Engineer: The target is a death-on-curing family toxin from an Oerskovia type II toxin-antitoxin system, possibly just one domain: MTRYVTLTEAMAVVDRNSWHVRDLGLLDSVCQRPRARMYDVELYEGLDLKAATIMDSANRLHPLHDGNKRLSLILVHVFYALNGRRLVGDQIEMADFVIEVADTHLPLEKMSEWLDAHTRERRG

The starting binder is a nanobody, numbered sequentially rather than by an antibody scheme: QVQLQESGGGLVQPGGSLRLSCAASGSSVSDFDVGWYRQPPGKQREWVATILFFGTTQYADSVKGRFAISRDNAKNTVYLQMNDLKPEDTAVYYCNAANMTEESWGQGTQVTVSS

Co-folded model of the target and the binder:
Amino acid sequence: MTRYVTLTEAMAVVDRNSWHVRDLGLLDSVCQRPRARMYDVELYEGLDLKAATIMDSANRLHPLHDGNKRLSLILVHVFYALNGRRLVGDQIEMADFVIEVADTHLPLEKMSEWLDAHTRERRG
Amino acid sequence: QVQLQESGGGLVQPGGSLRLSCAASGSSVSDFDVGWYRQPPGKQREWVATILFFGTTQYADSVKGRFAISRDNAKNTVYLQMNDLKPEDTAVYYCNAANMTEESWGQGTQVTVSS
């Protein structure tokens, strides 16, 4: 069963980074989007597509005054960790990806492909 | 790069308790998701418990209710309190610290539960 990032967990990330919330309702919307349903059907199937919605929403809705790109990456990491996976890559790769998402609004499918290539199972 | 040292393993009777420690150096333990894994004799290594960098804890079903993972940031150490130990808990226990760019393992500490 998929575990989702809660607003409380997102606020813990915000507080750790000394960021300032611009709109709490938008931050909640970022957290809620991955579980969205239409007529009892999940809109976003699979962990990678769900993670892509978090990244997309944080960079489109700007719930913080500053730090939304970094927030998006950390929340995706948290989402994967809650589900027994780990987002992996070097800092340059991560920065380049999130900048591309924010600047070009990559389709969710393209984000999902990148995320799949940069995650692995926690099982040791 | 973070370096990890486990301690606290030993021989204990069924029903007993042990507390494992994972002392970190080189970086703050709070910048990582820190987990305990174990390798039983003749078996593959398996996940036991994790404390995420923001404090949420998760447990494998086999240890839920018996084990408790915790973190002391002042001592830069993560603990695994193991209660009601069973022979099936016999294993080498490894500490793992990971974030998006870095992963480290400790060398392991032996836990033996035997009557």
């Amino acid at each position: 069963m998929t575990r989702y990032v809660t607003l409380t967990e997102a606020m813990a990330v915000v507080d750790r980074n000394s960021w300032h919330v611009r709109d709490l309702g938008l931050l909640d919307s970022v957290c809620q989007r991955p579980r969205a349903r239409m007529y009892d059907v999940e809109l976003y199937e699979g962990l990678d597509l769900k993670a892509a919605t978090i990244m997309d929403s944080a960079n489109r809705l700007h719930p913080l005054h500053d730090g939304n790109k970094r927030l998006s990456l950390i929340l995706v990491h948290v989402f994967y960790a809650l589900n027994g996976r780990r987002l992996v890559g070097d800092q340059i790769e991560m920065a380049d990806f999130v900048i591309e998402v924010a600047d070009t609004h990559l389709p969710l499918e393209k984000m999902s492909e990148w995320l799949d290539a940069h995650t692995r199972e926690r099982r040791g | 790069q973070v370096q990890l040292q486990e301690s606290g393993g030993g021989l204990v009777q069924p029903g007993g308790s042990l507390r494992l420690s994972c002392a970190a150096s080189g970086s703050s333990v709070s910048d990582f998701d820190v987990g305990w894994y174990r390798q039983p004799p003749g078996k593959q290594r398996e996940w036991v418990a994790t404390i995420l960098f923001f404090g949420t804890t998760q447990y494998a079903d086999s240890v839920k209710g018996r084990f408790a993972i915790s973190r002391d940031n002042a001592k830069n150490t993560v603990y695994l309190q193991m209660n009601d130990l069973k022979p099936e808990d016999t294993a080498v226990y490894y500490c793992n610290a990971a974030n998006m760019t870095e992963e480290s393992w400790g060398q392991g500490t032996q836990v033996t539960v035997s009557s």

What is the site like?

Analyst: It combines a helical face, including target residues E9, R16, H77 and V78, with a strand bearing R86 and L87, and loops carrying R3, G89 and R122. All structures and rankings here are computed, and none is confirmed by experiment. Mutations are always in the nanobody, and the partners I name are the target's. Each variant is compared with the parent sequence, the best design so far.

Engineer: What about N96R, N99L and M100L together in CDR3?

Analyst: N96 hydrogen-bonds to R86, which N99 only grazes. M100 rests on L73 and H77 and pairs its backbone with G89. The variant ranks far worse, with no reliable binding pose. An arginine facing R86 may be repelled, but the mutations cannot be separated.

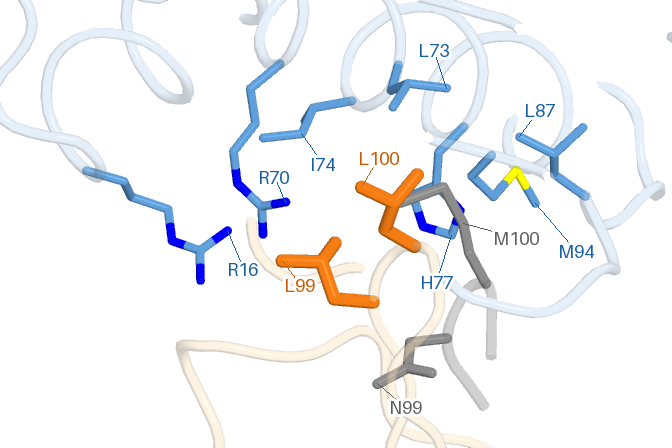
M100L and N99L near target L73, H77 and L87, with old side chains gray, new ones orange and target residues blue. In every panel, a dashed line is a polar contact in that particular model; some don't hold up in repeat predictions, and the text doesn't count them.

Engineer: And D33V, Q58F and N99S?

Analyst: D33 in CDR1 hydrogen-bonds to H77, Q58 in CDR2 to R122 and the L82 backbone, and N99 brushes R86. This set ranks much worse and has no dependable placement. Valine and phenylalanine side chains cannot make those hydrogen bonds, a plausible cause.

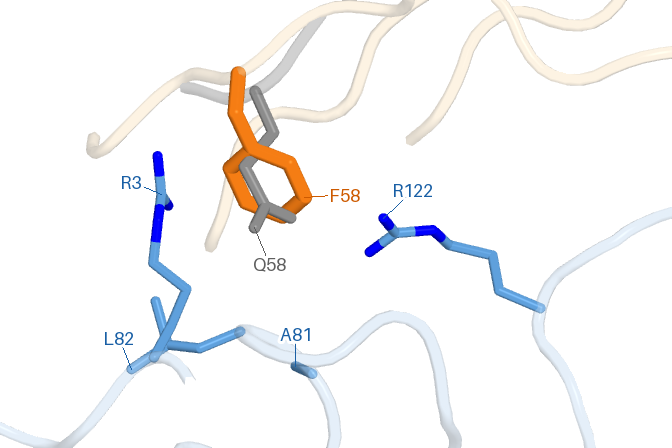
Q58F laid onto the parent's pose, near target R3, L82 and R122.

Engineer: What does M100T do alone?

Analyst: It replaces the methionine against L73 and H77, and it ranks worse. Threonine keeps H77 and the G89 backbone bond but trades L73 for L87, while binder R71 comes near the like-charged R16. Shorter reach or that repulsion may cost it in this parent sequence.

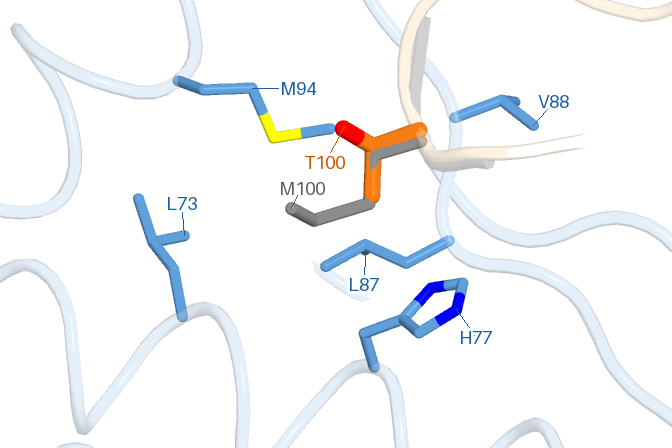
M100T near target L73, H77 and L87.

Engineer: How about F54S in CDR2?

Analyst: F54 lies against E9 and V78. With serine, the design ranks far worse and no credible pose emerges. The ring probably covers a helical patch that a small polar residue leaves bare.

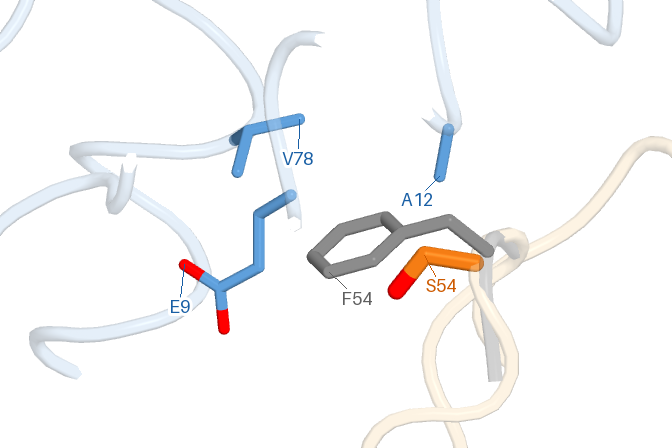
F54S superimposed on the parent's pose, beside target E9, A12 and V78.

Engineer: What happens with A98E in CDR3?

Analyst: A98 sits against R86, and the ranking stays about the same. Glutamate keeps that contact and adds a salt bridge, perhaps worth little because binder E103 already pairs with this arginine.

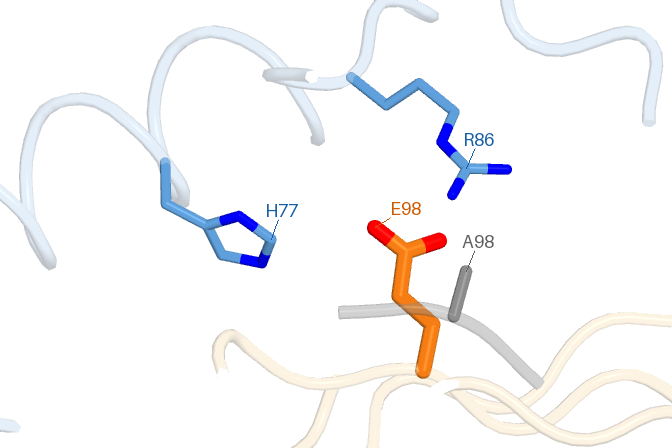
A98E near target H77 and R86.

Engineer: And S30G with E103K?

Analyst: The S30 backbone in CDR1 hydrogen-bonds to R16, and E103 in CDR3 makes that R86 salt bridge. The pair ranks far worse, without a trustworthy pose. Charge reversal beside R86 is the likelier cause, though glycine could also loosen CDR1.

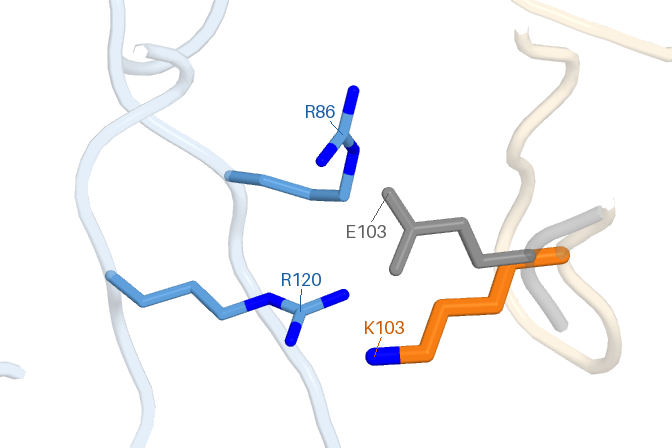
E103K placed on the parent's pose, near target R86 and R120.

Engineer: What about Q58E?

Analyst: Q58 hydrogen-bonds to R122 and the L82 backbone. Glutamate ranks better, so this becomes the parent sequence. It forms a salt bridge with R3 instead, while binder N96 and the D33 backbone gain hydrogen bonds to R122, and framework W47 shifts from R122 to R123. The gain may come from the charge pair or from this rearrangement.

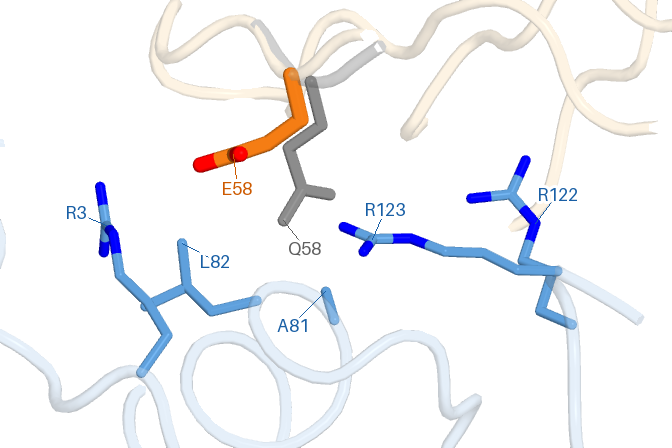
Q58E among target R3, L82, R122 and R123.

Engineer: How do F54R and M100L fare?

Analyst: F54 now covers E9, A12 and V78, while M100 touches H77 and L87 and bonds to G89. The variant ranks much worse, and its placement is uncertain. Arginine might pair with E9 but seems poorly suited to the nonpolar A12 and V78. Leucine's share is unknown.

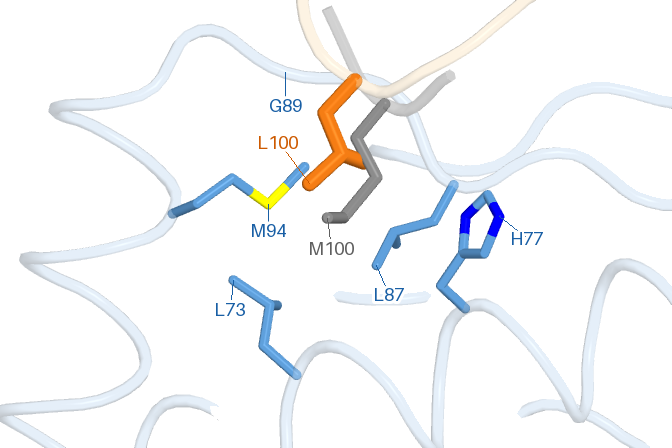
M100L laid onto the parent's pose, near target H77, L87 and G89.

Engineer: And D31G with N99D?

Analyst: D31 in CDR1 forms a salt bridge with R16, and the N99 backbone bonds to R86. The ranking is essentially unchanged. Both new residues make only glancing contacts, while binder E58 gains a salt bridge with R123. The D31 bridge looks dispensable, though gains elsewhere may mask its loss.

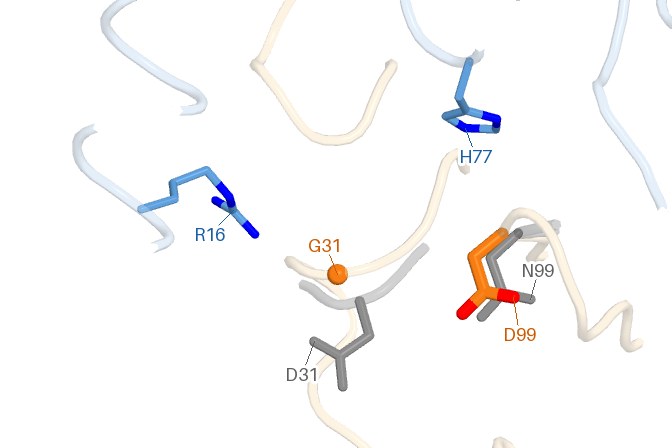
N99D and D31G with target R16 and H77.

Engineer: What does M100T do in this parent sequence?

Analyst: Here methionine contacts H77 and L87 and pairs with G89. The variant ranks about level, and threonine preserves those contacts. This parent has no L73 contact to lose, which may explain the milder result, although contacts around R122 also shift.

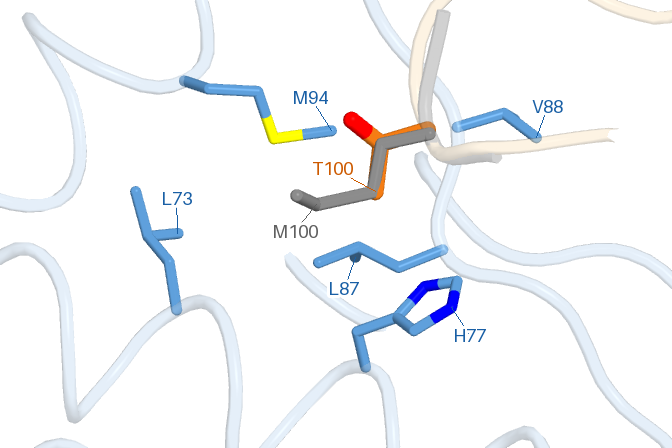
M100T beside target H77, L87 and M94.

Engineer: What about F54Y, E58N and E102S?

Analyst: F54 covers E9, A12 and V78, E58 pairs with R3, and the E102 backbone in CDR3 bonds to R86. Together they rank far worse. Tyrosine keeps the packing and adds a hydrogen bond to E9, and serine keeps the backbone bond. However, N58 only hydrogen-bonds to R3, and binder E103 loses its R86 salt bridge. Removing two acids near so many arginines may be responsible.

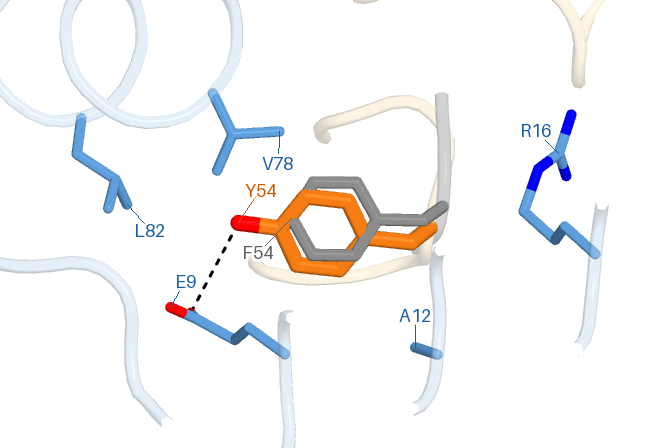
F54Y near target E9, A12 and V78.

Engineer: And D33Y with G35Q in CDR1?

Analyst: D33 bonds to H77 and, through its backbone, to R122, which G35 scarcely reaches. This ranks far worse, leaving no convincing pose. Both replacements are bulkier and may crowd the interface.

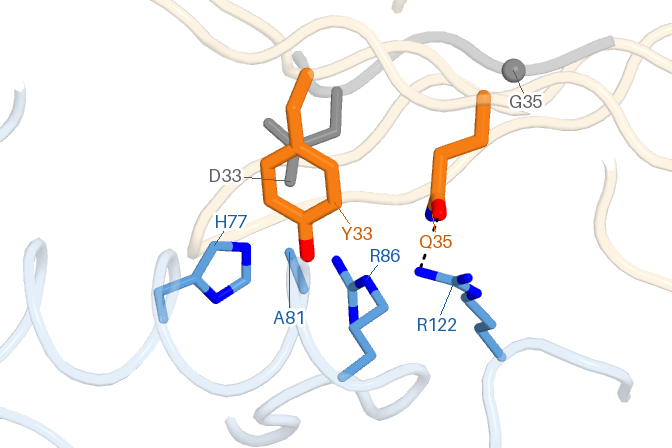
D33Y and G35Q near target H77, R86 and R122.

Engineer: How does A98D compare?

Analyst: It replaces the alanine against R86 and ranks much worse. Aspartate forms a salt bridge there, as glutamate does, but binder D33 and N96 lose their R122 bonds. Those also vanish in variants that rank level, so the contacts do not explain the drop.

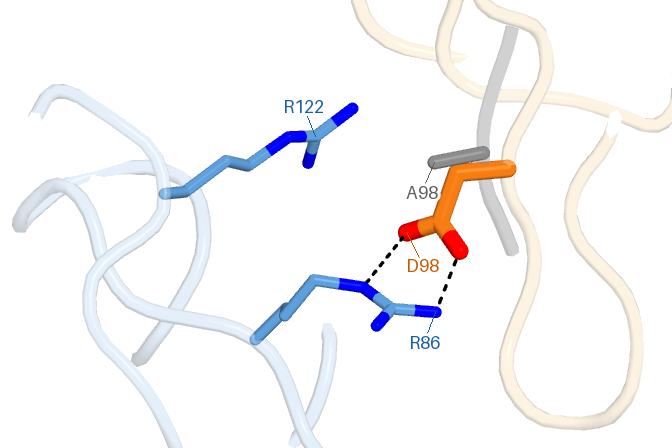
A98D with target R86 and R122.

Engineer: What about D31S, F53D and F54Y?

Analyst: D31 pairs with R16, F53 in CDR2 nestles among R16, I74, H77 and V78, and F54 covers the adjoining patch. The combination ranks far worse, with no settled pose. I suspect F53D most, since it puts a charge against nonpolar side chains, but it is not isolated.

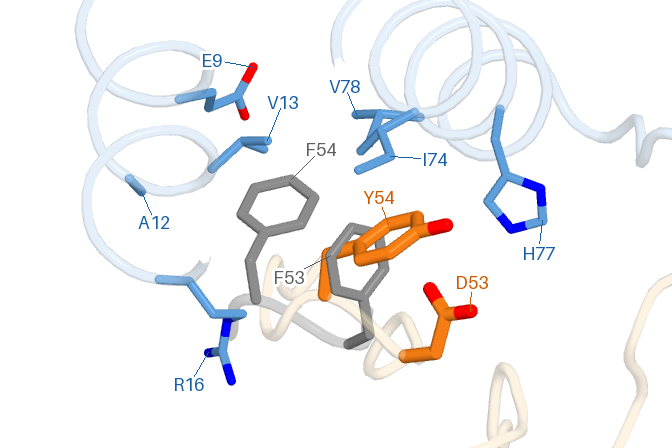
F54Y and F53D near target R16, I74, H77 and V78.

Engineer: And D33S alone?

Analyst: D33 has its hydrogen bonds to H77 and R122. Serine ranks far worse and yields no reliable pose. Crowding cannot explain a smaller residue's loss, so the carboxylate's reach or charge probably matters.

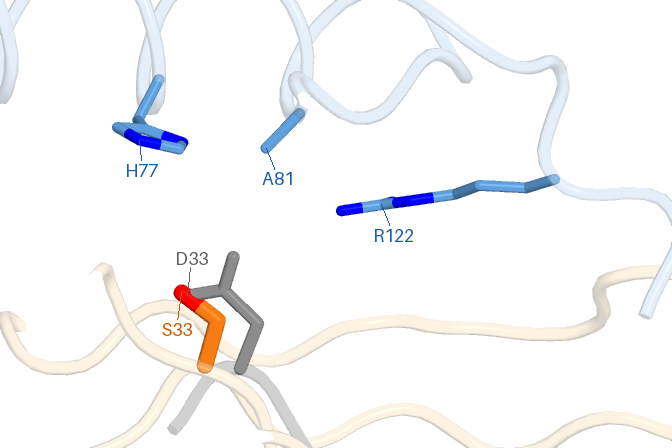
D33S near target H77, A81 and R122.

Engineer: What about F32Y, A98E and M100F?

Analyst: F32 in CDR1 has no lasting target contact, A98 touches R86, and M100 meets H77, L87 and G89. The variant ranks much worse, with its pose unresolved. A98E alone is neutral in the starting design, so the rigid ring at 100 is a reasonable suspect.

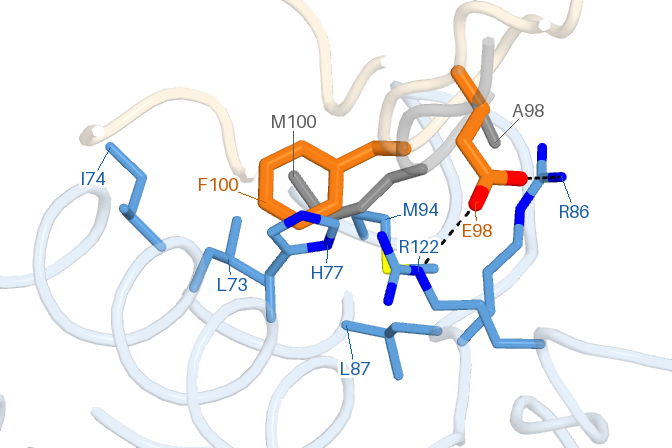
M100F and A98E near target H77, R86 and L87.

Engineer: How about T56L with T101E?

Analyst: T56 in CDR2 only skims R3, E9 and L82, and T101 in CDR3 skims R86, G89 and Q91. The pair ranks far better and becomes the parent sequence. Leucine packs against E9, while glutamate lies along Q91 and hydrogen-bonds to its side chain and backbone. Longer side chains seem to close gaps at both edges, though neither earns the credit alone.

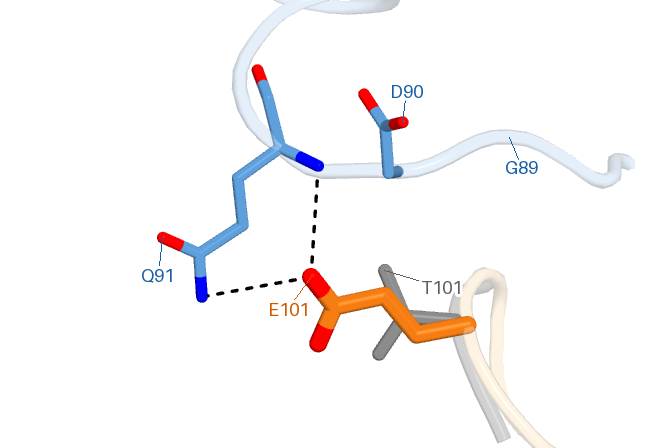
T101E beside target G89, D90 and Q91.

Engineer: And F32Y, E58Q and M100T?

Analyst: F32 still has no stable partner. E58 pairs with R3 and touches L82, while M100 contacts L73, H77, L87 and M94 and bonds to G89. This ranks better and is carried forward. Y32 makes no steady contact either, Q58 hydrogen-bonds to R123 and the L82 backbone, and T100 retains H77, L87 and G89. Those Q58 bonds may help, but glutamate wins the earlier single comparison, so context apparently matters and the cause is unclear.

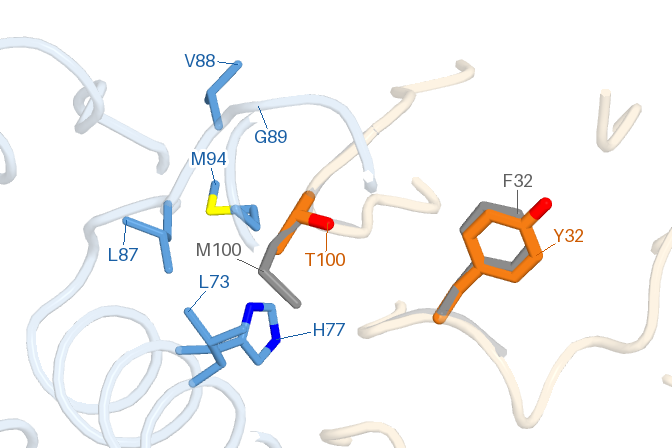
M100T and F32Y, with target H77, L87 and G89.

Engineer: What about D33Y with E102M?

Analyst: D33 bonds to H77 and R122, and the E102 backbone to R86. The result ranks far worse, without a dependable pose. That fits the other replacements of D33, though methionine may contribute.

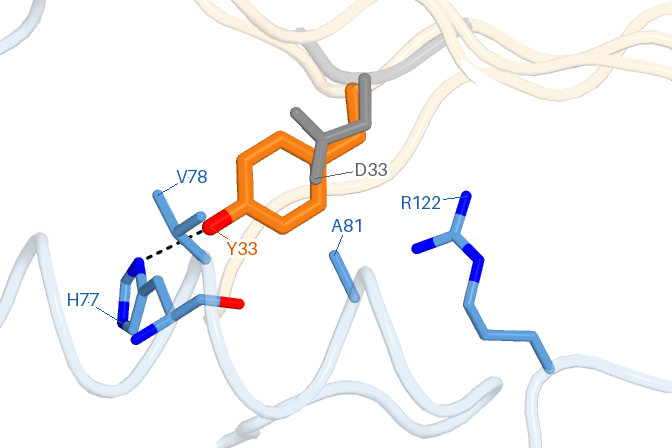
D33Y near target H77, V78 and R122.

Engineer: Which design is best overall?

Analyst: It carries F32Y, T56L, M100T and T101E, with position 58 back to glutamine. It ranks far better than the start, and its predicted interface is confident: QVQLQESGGGLVQPGGSLRLSCAASGSSVSDYDVGWYRQPPGKQREWVATILFFGLTQYADSVKGRFAISRDNAKNTVYLQMNDLKPEDTAVYYCNAANTEEESWGQGTQVTVSS

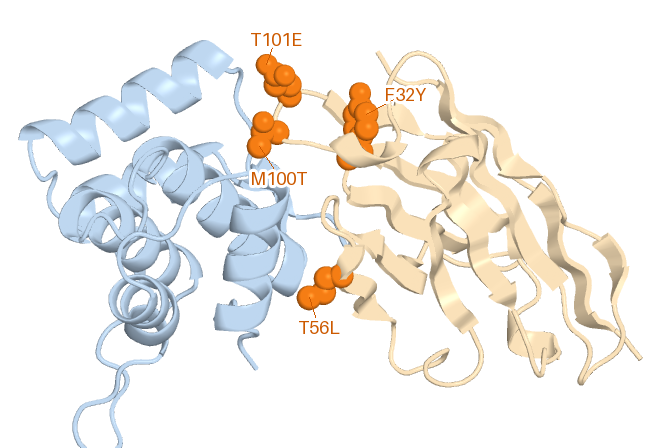
The final complex, with the target pale blue, the binder pale orange and side chains that differ from the start as orange spheres.

Engineer: So what does this target want from a binder?

Analyst: The predictions favor phenylalanines at binder positions 53 and 54 against the helical face around V78, aspartate at 33 for H77, and glutamate at 103 for R86. The CDR3 backbone bonds to R86 and G89, with methionine or threonine at 100, depending on context. Leucine at 56 and glutamate at 101 are favored as a pair, reaching E9 and Q91, and position 58 suits glutamine or glutamate.

They argue against replacing D33, shrinking F54 or putting aspartate at 98. From combined mutations, they also caution against charges at 53 or 54, leucine or phenylalanine at 100, and positive residues facing R86. An added salt bridge alone does not ensure better predicted binding.